The target is a bacterial polymerase beta nucleotidyltransferase domain-containing protein.

Target sequence: MVSDQETISSWRMKAIKEKMLLKESRERAKKIAKKCALHLAKKYRIKKAYLIGSSVGMSTFHHYSDIDLLIVGLKPELYFRALAEIYRFLPKGSELDLIPWEDAHEEIKERATTEGEILYEKPL

Starting nanobody, numbered sequentially along the chain: EVQLVESGGGLVQAGESLRLSCAASGSIAGIHMYGWYRQPPGKQREGVAAIIGGDNMEYAESVKGRFAISKANAKNTVYLQMNSLRPEDTAVYYCKVRGTEGRYWGQGTQVTVSS

This is the structural model for those sequences.
């Protein structure tokens, strides 16, 4: 007869492992987002980049967390060129949104400034 | 539970036109981007056209002058007019809408352009 203590320990270890995998996935996504922001800063002279997303901290995150970048100062005519270049940093199966600040809904801007992470800000 | 449904794909000859439609089944809050993307056979999905903000329309270089994106707000529908089609335009075409609650993707519609 398998003890209840062994069964409970097995479930606890599985839950700990799943939390660790989620944390690793989020950290990987943040590293990729930082690379994207720095690339845009170098080649597209953006003013600021926020990492945002309704998926940040959600239990539905998997191996590849979605990346939502809110970008200040990206010229509109360069949108798809910039997008294509930063897509190269994404692992297979990842999603990325590139959101121009100048066209973003006020709710998204408010969440970025209160809950988001600044990945880049151009020096004065 | 909002769904996006593409239609208008098919098989056409090079030089012909197609018009894709993408209809939303309900309201999406705070829309600030409508887009068309495509995935060519064996390649990564790529952006084609977008309406960003109100009326700022942007296009990938490979489709400028041939494709036109538009919307009909009263019908919750976005369109892609594709003229002078080439075999290189062969792909599954996807509609995307970005609102304050997240992003929504359609199921895709196949466009095949034969020479």
């Amino acid at each position: 007869m398998v003890s209840d203590q062994e069964t409970i320990s097995s479930w606890r270890m599985k839950a700990i492992k799943e939390k660790m995998l989620l944390k690793e996935s989020r950290e990987r996504a943040k590293k990729i987002a930082k690379k994207c922001a720095l690339h845009l800063a170098k080649k597209y002279r953006i003013k600021k980049a926020y990492l945002i997303g309704s998926s940040v901290g959600m239990s539905t995150f998997h191996h590849y967390s979605d990346i939502d970048l809110l970008i200040v100062g990206l010229k509109p005519e360069l949108y798809f060129r910039a997008l294509a270049e930063i897509y190269r940093f994404l692992p297979k199966g990842s999603e990325l949104d590139l959101i121009p600040w100048e066209d973003a809904h006020e709710e998204i801007k408010e969440r970025a400034t209160t809950e988001g992470e600044i990945l880049y800000e151009k020096p004065l | 539970e909002v769904q996006l449904v593409e239609s208008g794909g098919g098989l056409v000859q090079a030089g012909e036109s197609l018009r894709l439609s993408c209809a939303a089944s309900g309201s999406i809050a705070g829309i600030h981007m409508y887009g068309w993307y495509r995935q060519p056979p064996g390649k990564q999905r790529e952006g084609v056209a977008a309406i960003i903000g109100g009326d700022n329309m942007e296009y990938a270089e490979s489709v400028k002058g041939r494709f036109a994106i538009s919307k009909a707000n009263a019908k919750n529908t976005v369109y892609l007019q594709m003229n002078s089609l080439r075999p290189e335009d062969t792909a599954v075409y996807y509609c995307k809408v970005r609102g304050t609650e997240g992003r929504y993707w359609g199921q895709g519609t196949q466009v095949t352009v034969s020479s």

Every structure and binding outcome described here is a computational prediction, not a measurement.

The first candidate changes binder Gly53 to Asn and Arg98 to Lys. Gly53, in CDR2, only grazes target Asp103, while Arg98, in CDR3, forms salt bridges with target Asp68 and Asp97. With these edits, the binder likely ranks below the starting design. Lys98 keeps both bridges, and Asn53 meets target Asp103 and hydrogen bonds to the Pro100 backbone, but binder Ile52 loses its packing against that aspartate. Crowding in CDR2 may be the cost, though neither edit is tested alone.

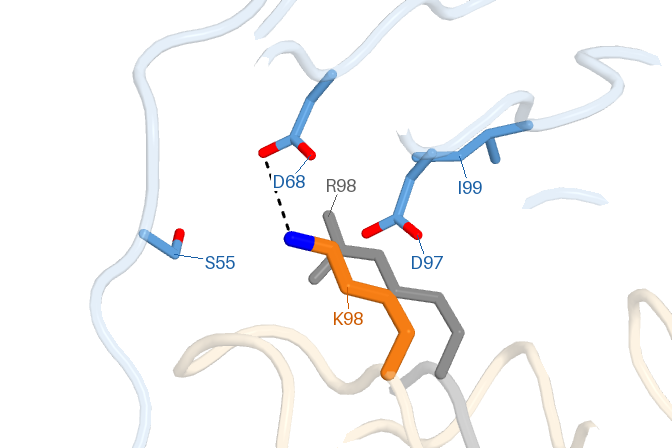
Binder Arg98 to Lys near target Asp68, Asp97 and Ile99, with the old side chain in gray, the new one in orange and target residues in blue. Dashes in these pictures mark polar contacts in a single prediction; some don't hold up in repeat predictions, and the text doesn't count them.

The next candidate changes only binder Gly53 to Ala, beside target Asp103. Predicted binding deteriorates relative to the starting design. The added methyl group rests against Asp103, so no lost contact explains the result. The loop may need glycine's small size or its freedom to adopt unusual backbone angles.

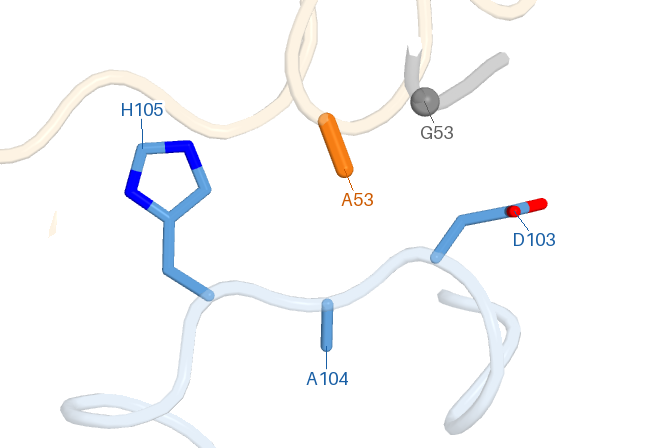
Binder Gly53 to Ala, with target Asp103, Ala104 and His105.

Binder Ile52 to Val edits a CDR2 residue that lies against target Tyr79, Pro100 and Asp103. Modelled binding is down against the starting design. Val52 retains only Pro100, and although binder Trp105 picks up target Glu95, binder Thr100 slips off target Ile108. One carbon shorter, valine probably cannot span enough of this surface.

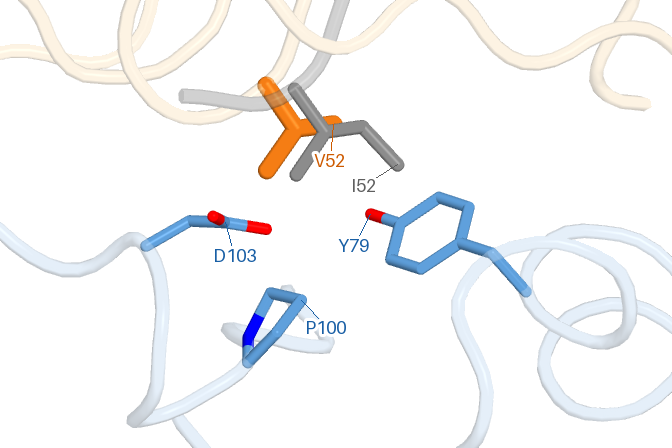
Binder Ile52 to Val, with target Tyr79, Pro100 and Asp103.

Two CDR3 edits come together: binder Arg98 to Tyr and Arg103 to Glu. Both arginines pair with target Asp68 and Asp97, and Arg103 also bridges to Asp66. This binder likely ranks far below the starting design. The prediction gives no reliable placement, so new contacts cannot be read. Removing two positive charges and adding a negative one plausibly leaves the loop repelled by the aspartate cluster.

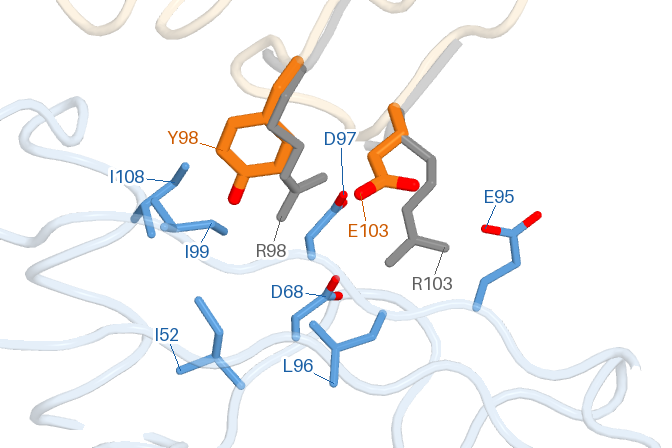
Binder Arg103 to Glu and Arg98 to Tyr, laid onto the earlier design's pose, with target Asp68, Glu95 and Asp97.

Another candidate combines binder Gly53 to Ala, next to target Asp103, with Arg103 to Gln, which replaces the partner of target Asp66, Asp68 and Asp97. Predicted binding deteriorates sharply from the starting design. Again the complex has no dependable pose. Ala53 alone does less harm, so the further drop points to Gln103, which can hydrogen bond but has no charge to offer the aspartates.

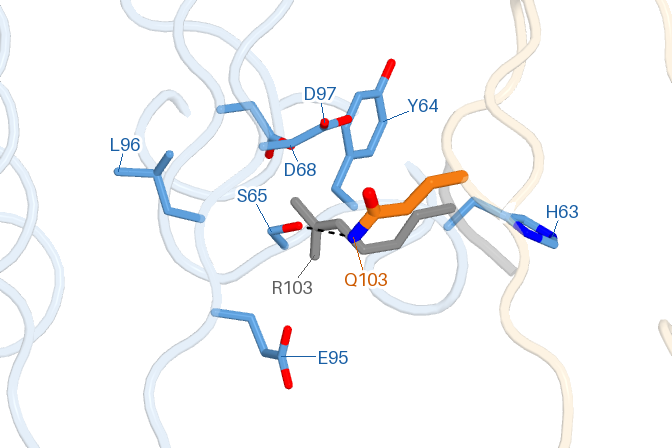
Binder Arg103 to Gln, with target Asp68, Glu95 and Asp97.

Binder Ala50 to Asp and Gly53 to Thr both fall in CDR2, where Ala50 sits against target Phe80 and Gly53 brushes target Asp103. Computed binding is far down against the starting design. Asp50 contacts target Tyr79 and Phe80, and Thr53 touches target Asp103 and hydrogen bonds to its backbone. Burying a carboxylate against aromatic rings is probably costly, as may be the loss of glycine, but the two effects cannot be separated.

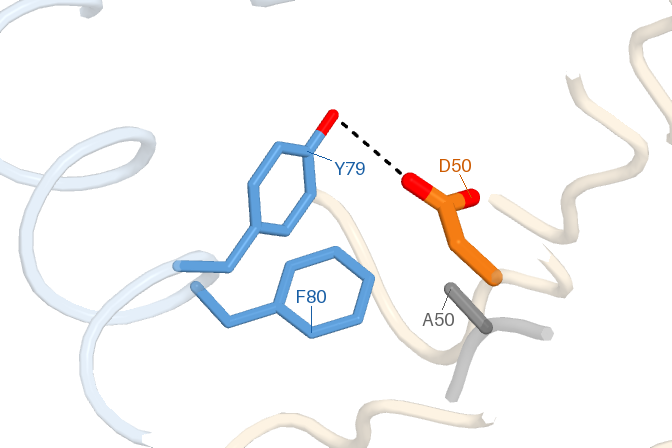
Binder Ala50 to Asp, with target Tyr79 and Phe80.

The following candidate changes binder His32 to Ala and Asn56 to Lys. His32, in CDR1, rests on target Ile99, Ala104 and Ile108, while Asn56, in CDR2, skims target Pro76 and Asp103. With this pair, the binder likely ranks alongside the starting design. Ala32 keeps only faint contacts, Lys56 forms a salt bridge with target Asp103, and binder Glu101 approaches both target Arg111 and the like-charged Glu107. Gains may offset losses, or His32 may contribute little.

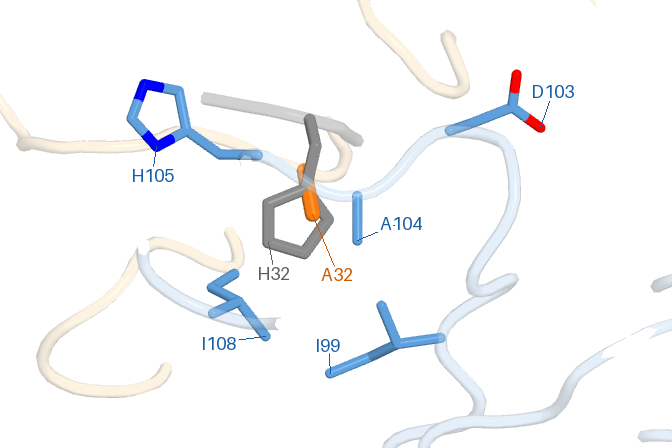
Binder His32 to Ala, with target Ile99, Ala104 and Ile108.

In CDR3, binder Gly99 to Ser accompanies Arg103 to Phe. Gly99 is in marginal contact with target Ile108, and Arg103 engages the three target aspartates. Predicted binding deteriorates compared with the starting design. Ser99 still only grazes Ile108, whereas Phe103 lies along target His63, Tyr64 and Ser65, with a backbone hydrogen bond to His63. This new packing probably repays only part of what the salt bridges provided.

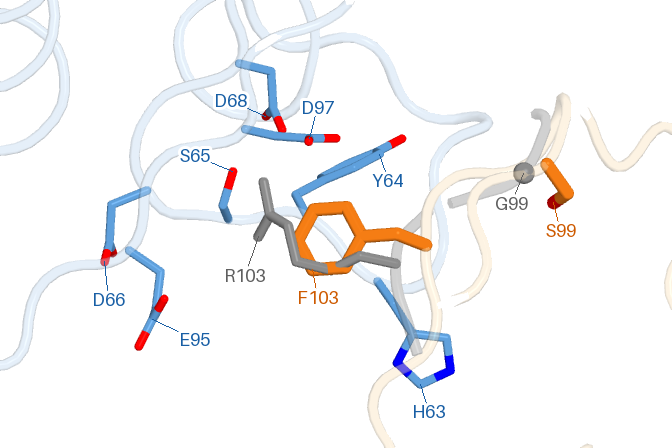
Binder Arg103 to Phe and Gly99 to Ser, with target His63, Tyr64, Ser65, Asp66, Asp68 and Asp97.

Binder Ile52 to Glu and Tyr59 to Ser replace one residue that spans target Tyr79, Pro100 and Asp103 and another that hardly reaches target Phe80. Modelled binding is flat against the starting design. Glu52 keeps Pro100 and Asp103, despite sharing the latter's charge, and Ser59 stays peripheral. Elsewhere, binder Gln44 gains a hydrogen bond to the target Tyr87 backbone, and binder Arg103 loses its bridge to target Asp97. Glutamate's length may preserve enough packing, but the contacts do not clearly explain why its charge is tolerated.

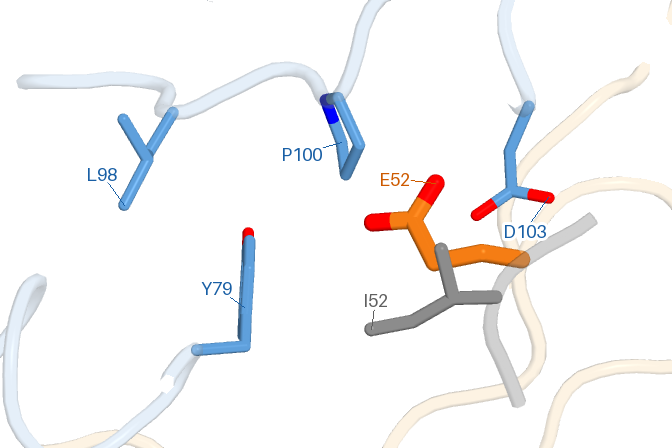
Binder Ile52 to Glu, with target Tyr79, Pro100 and Asp103.

Binder Ile52 to Thr alters the same contact with target Tyr79, Pro100 and Asp103, this time alone. The binder likely ranks below the starting design. Thr52 touches only Asp103, and binder Glu101 moves near the like-charged target Glu107. Threonine, like valine, is short and holds just one of the three partners, which suggests that reach matters here.

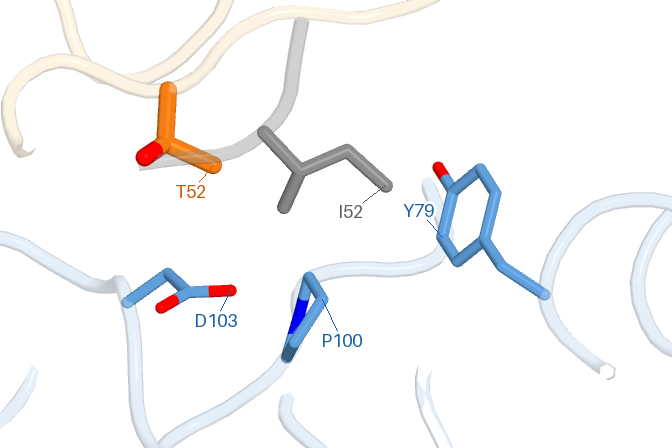
Binder Ile52 to Thr, with target Tyr79, Pro100 and Asp103.

Binder Glu58 to Val changes a CDR2 residue lying on target Pro76 and Phe80. Predicted binding improves over the starting design, and this becomes the best design so far. Val58 keeps both contacts and adds target Tyr79. Binder Tyr37 also reaches target Phe80, and binder Trp105 hydrogen bonds to target Glu95. An uncharged side chain probably suits this proline and aromatic patch better than a carboxylate, which must shed water to sit there.

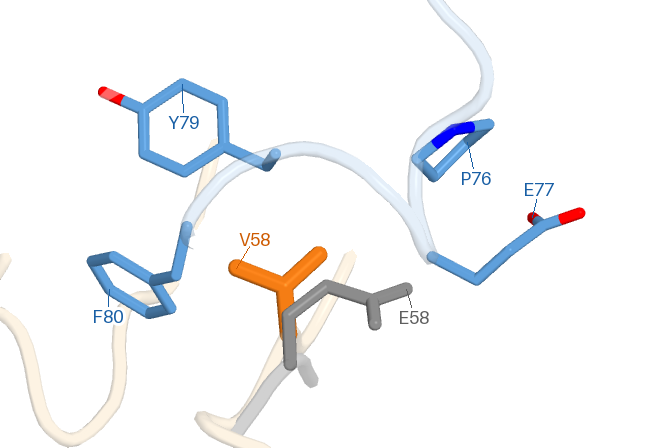
Binder Glu58 to Val, with target Pro76, Tyr79 and Phe80.

Building on Val58, the next candidate changes binder Ala50 to Leu and Val58 to Tyr. Ala50 touches target Phe80, and Val58 covers target Pro76, Tyr79 and Phe80. Computed binding is up against the best design so far, and both edits are carried forward. Leu50 contacts Tyr79 and Phe80, while Tyr58 keeps valine's partners, extends to target Pro100 and hydrogen bonds to target Asp103. Binder Ala60 takes over from Tyr37 against target Phe80. Broader coverage of the patch likely helps, although the edits' shares are unknown.

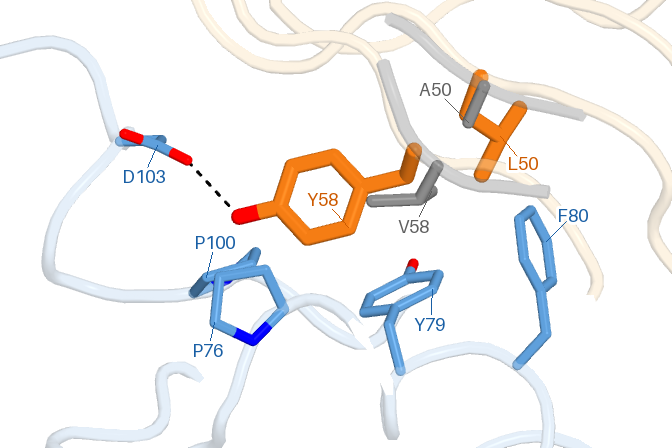
Binder Val58 to Tyr and Ala50 to Leu, with target Pro76, Tyr79, Phe80, Pro100 and Asp103.

Binder His32 to Leu edits the CDR1 residue that now rests on target His105 and Ile108. This binder likely ranks alongside the best design so far, and His32 stays. Leu32 makes the same contacts. Together with the earlier alanine variant, this suggests that the site has no special need for histidine's ring or polarity.

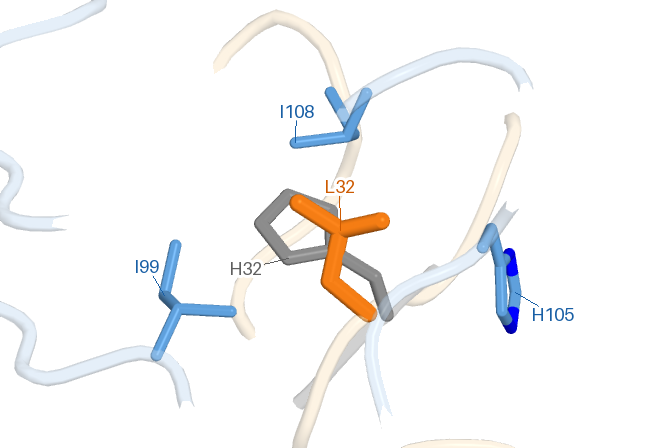
Binder His32 to Leu, with target Ile99, His105 and Ile108.

Binder Glu101 to Gln removes a CDR3 charge that has no consistent partner on the target. Predicted binding remains comparable to the best design so far, and the edit is not kept. Gln101 only brushes target Phe61 and His62, so the position probably lies too far toward the rim for this exchange to matter.

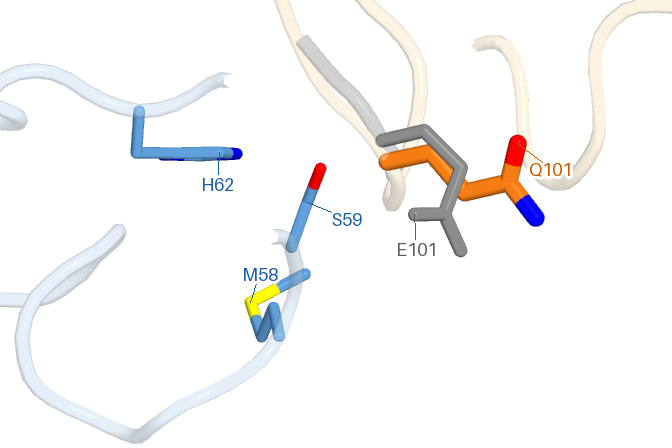
Binder Glu101 to Gln, with target Met58, Ser59 and His62.

A further candidate returns binder Leu50 to Ala and changes Gly54 to Ser in CDR2. Leu50 lies against target Tyr79 and Phe80, and Gly54 skims target His105. Modelled binding is up against the best design so far, and both edits are carried forward. Ala50 has only slight contact with Phe80, and Ser54 just as little with His105, so the contacts do not explain the gain. Leucine is evidently dispensable alongside Tyr58 and Ser54, and less crowding or a steadier loop could account for the result.

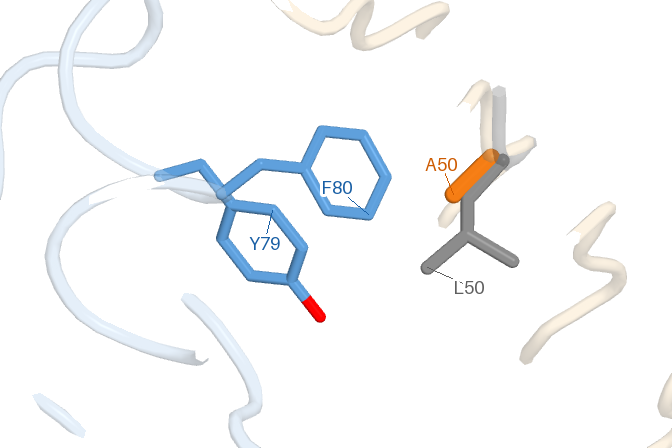
Binder Leu50 to Ala, with target Tyr79 and Phe80.

Binder Gly53 to Ser is paired with Arg103 to Ser. Gly53 grazes target Asp103 and His105. Arg103 bridges to target Asp66, Asp68 and Asp97, lies against Glu95 and hydrogen bonds to the Ile67 backbone. With these edits, the binder likely ranks far below the best design so far. Ser53 meets target Asp103, and Ser103 offers only a hydrogen bond to target Asp97. Binder Tyr58 trades target Pro100 for Phe80, and binder Trp105 loses its hydrogen bond to target Glu95. Losing the salt bridges is a plausible cause, though replacing Gly53 may also contribute.

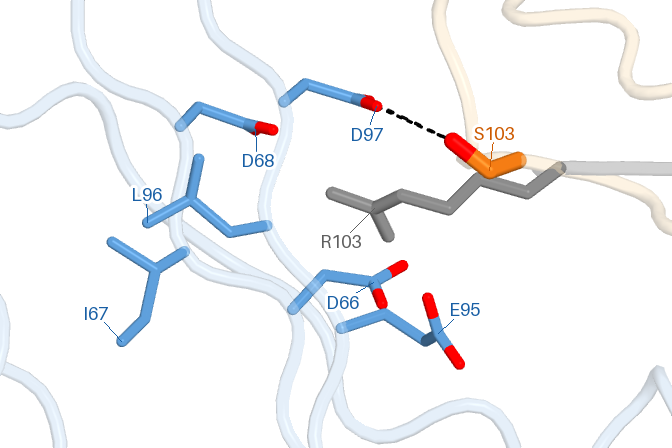
Binder Arg103 to Ser, with target Asp66, Ile67, Asp68, Glu95 and Asp97.

The best design overall differs from the start by Gly54 to Ser and Glu58 to Tyr. It is predicted to bind far better, with a confidently modelled interface.

Final sequence: EVQLVESGGGLVQAGESLRLSCAASGSIAGIHMYGWYRQPPGKQREGVAAIIGSDNMYYAESVKGRFAISKANAKNTVYLQMNSLRPEDTAVYYCKVRGTEGRYWGQGTQVTVSS

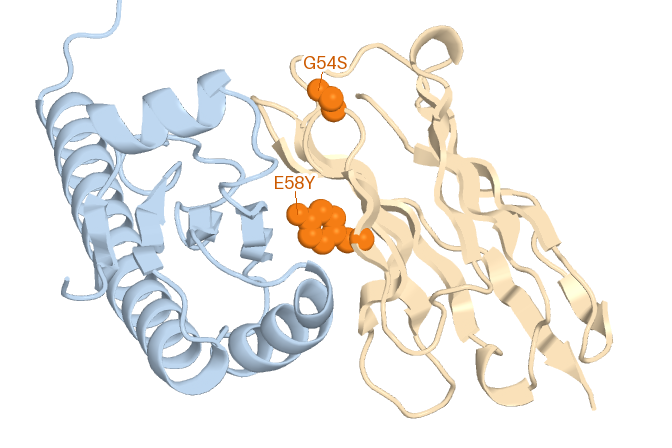
The final complex, with the target in pale blue, the binder in pale orange and the side chains that differ from the start as orange spheres.

Against this target, the predictions favor positive charge facing the acidic cluster of Asp66, Asp68 and Asp97. Binder Lys96, Arg98 and Arg103 supply it, with Trp105 bonding to target Glu95 nearby. Every candidate that replaces Arg103 fares worse, though each also carries a second edit.

At the target patch of Pro76, Tyr79, Phe80 and Pro100, they favor an uncharged residue at binder position 58, with tyrosine adding a hydrogen bond to target Asp103. Binder position 52 appears to need the reach of isoleucine, while small alanines suffice at 50 and 60 beside target Phe80. Ser54 belongs to the best combination for unclear reasons, and binder positions 32 and 101 tolerate the changes tried. The predictions argue against removing the CDR3 arginines' charge, shortening Ile52, adding a side chain at Gly53 and, less certainly, placing an acid at binder position 50.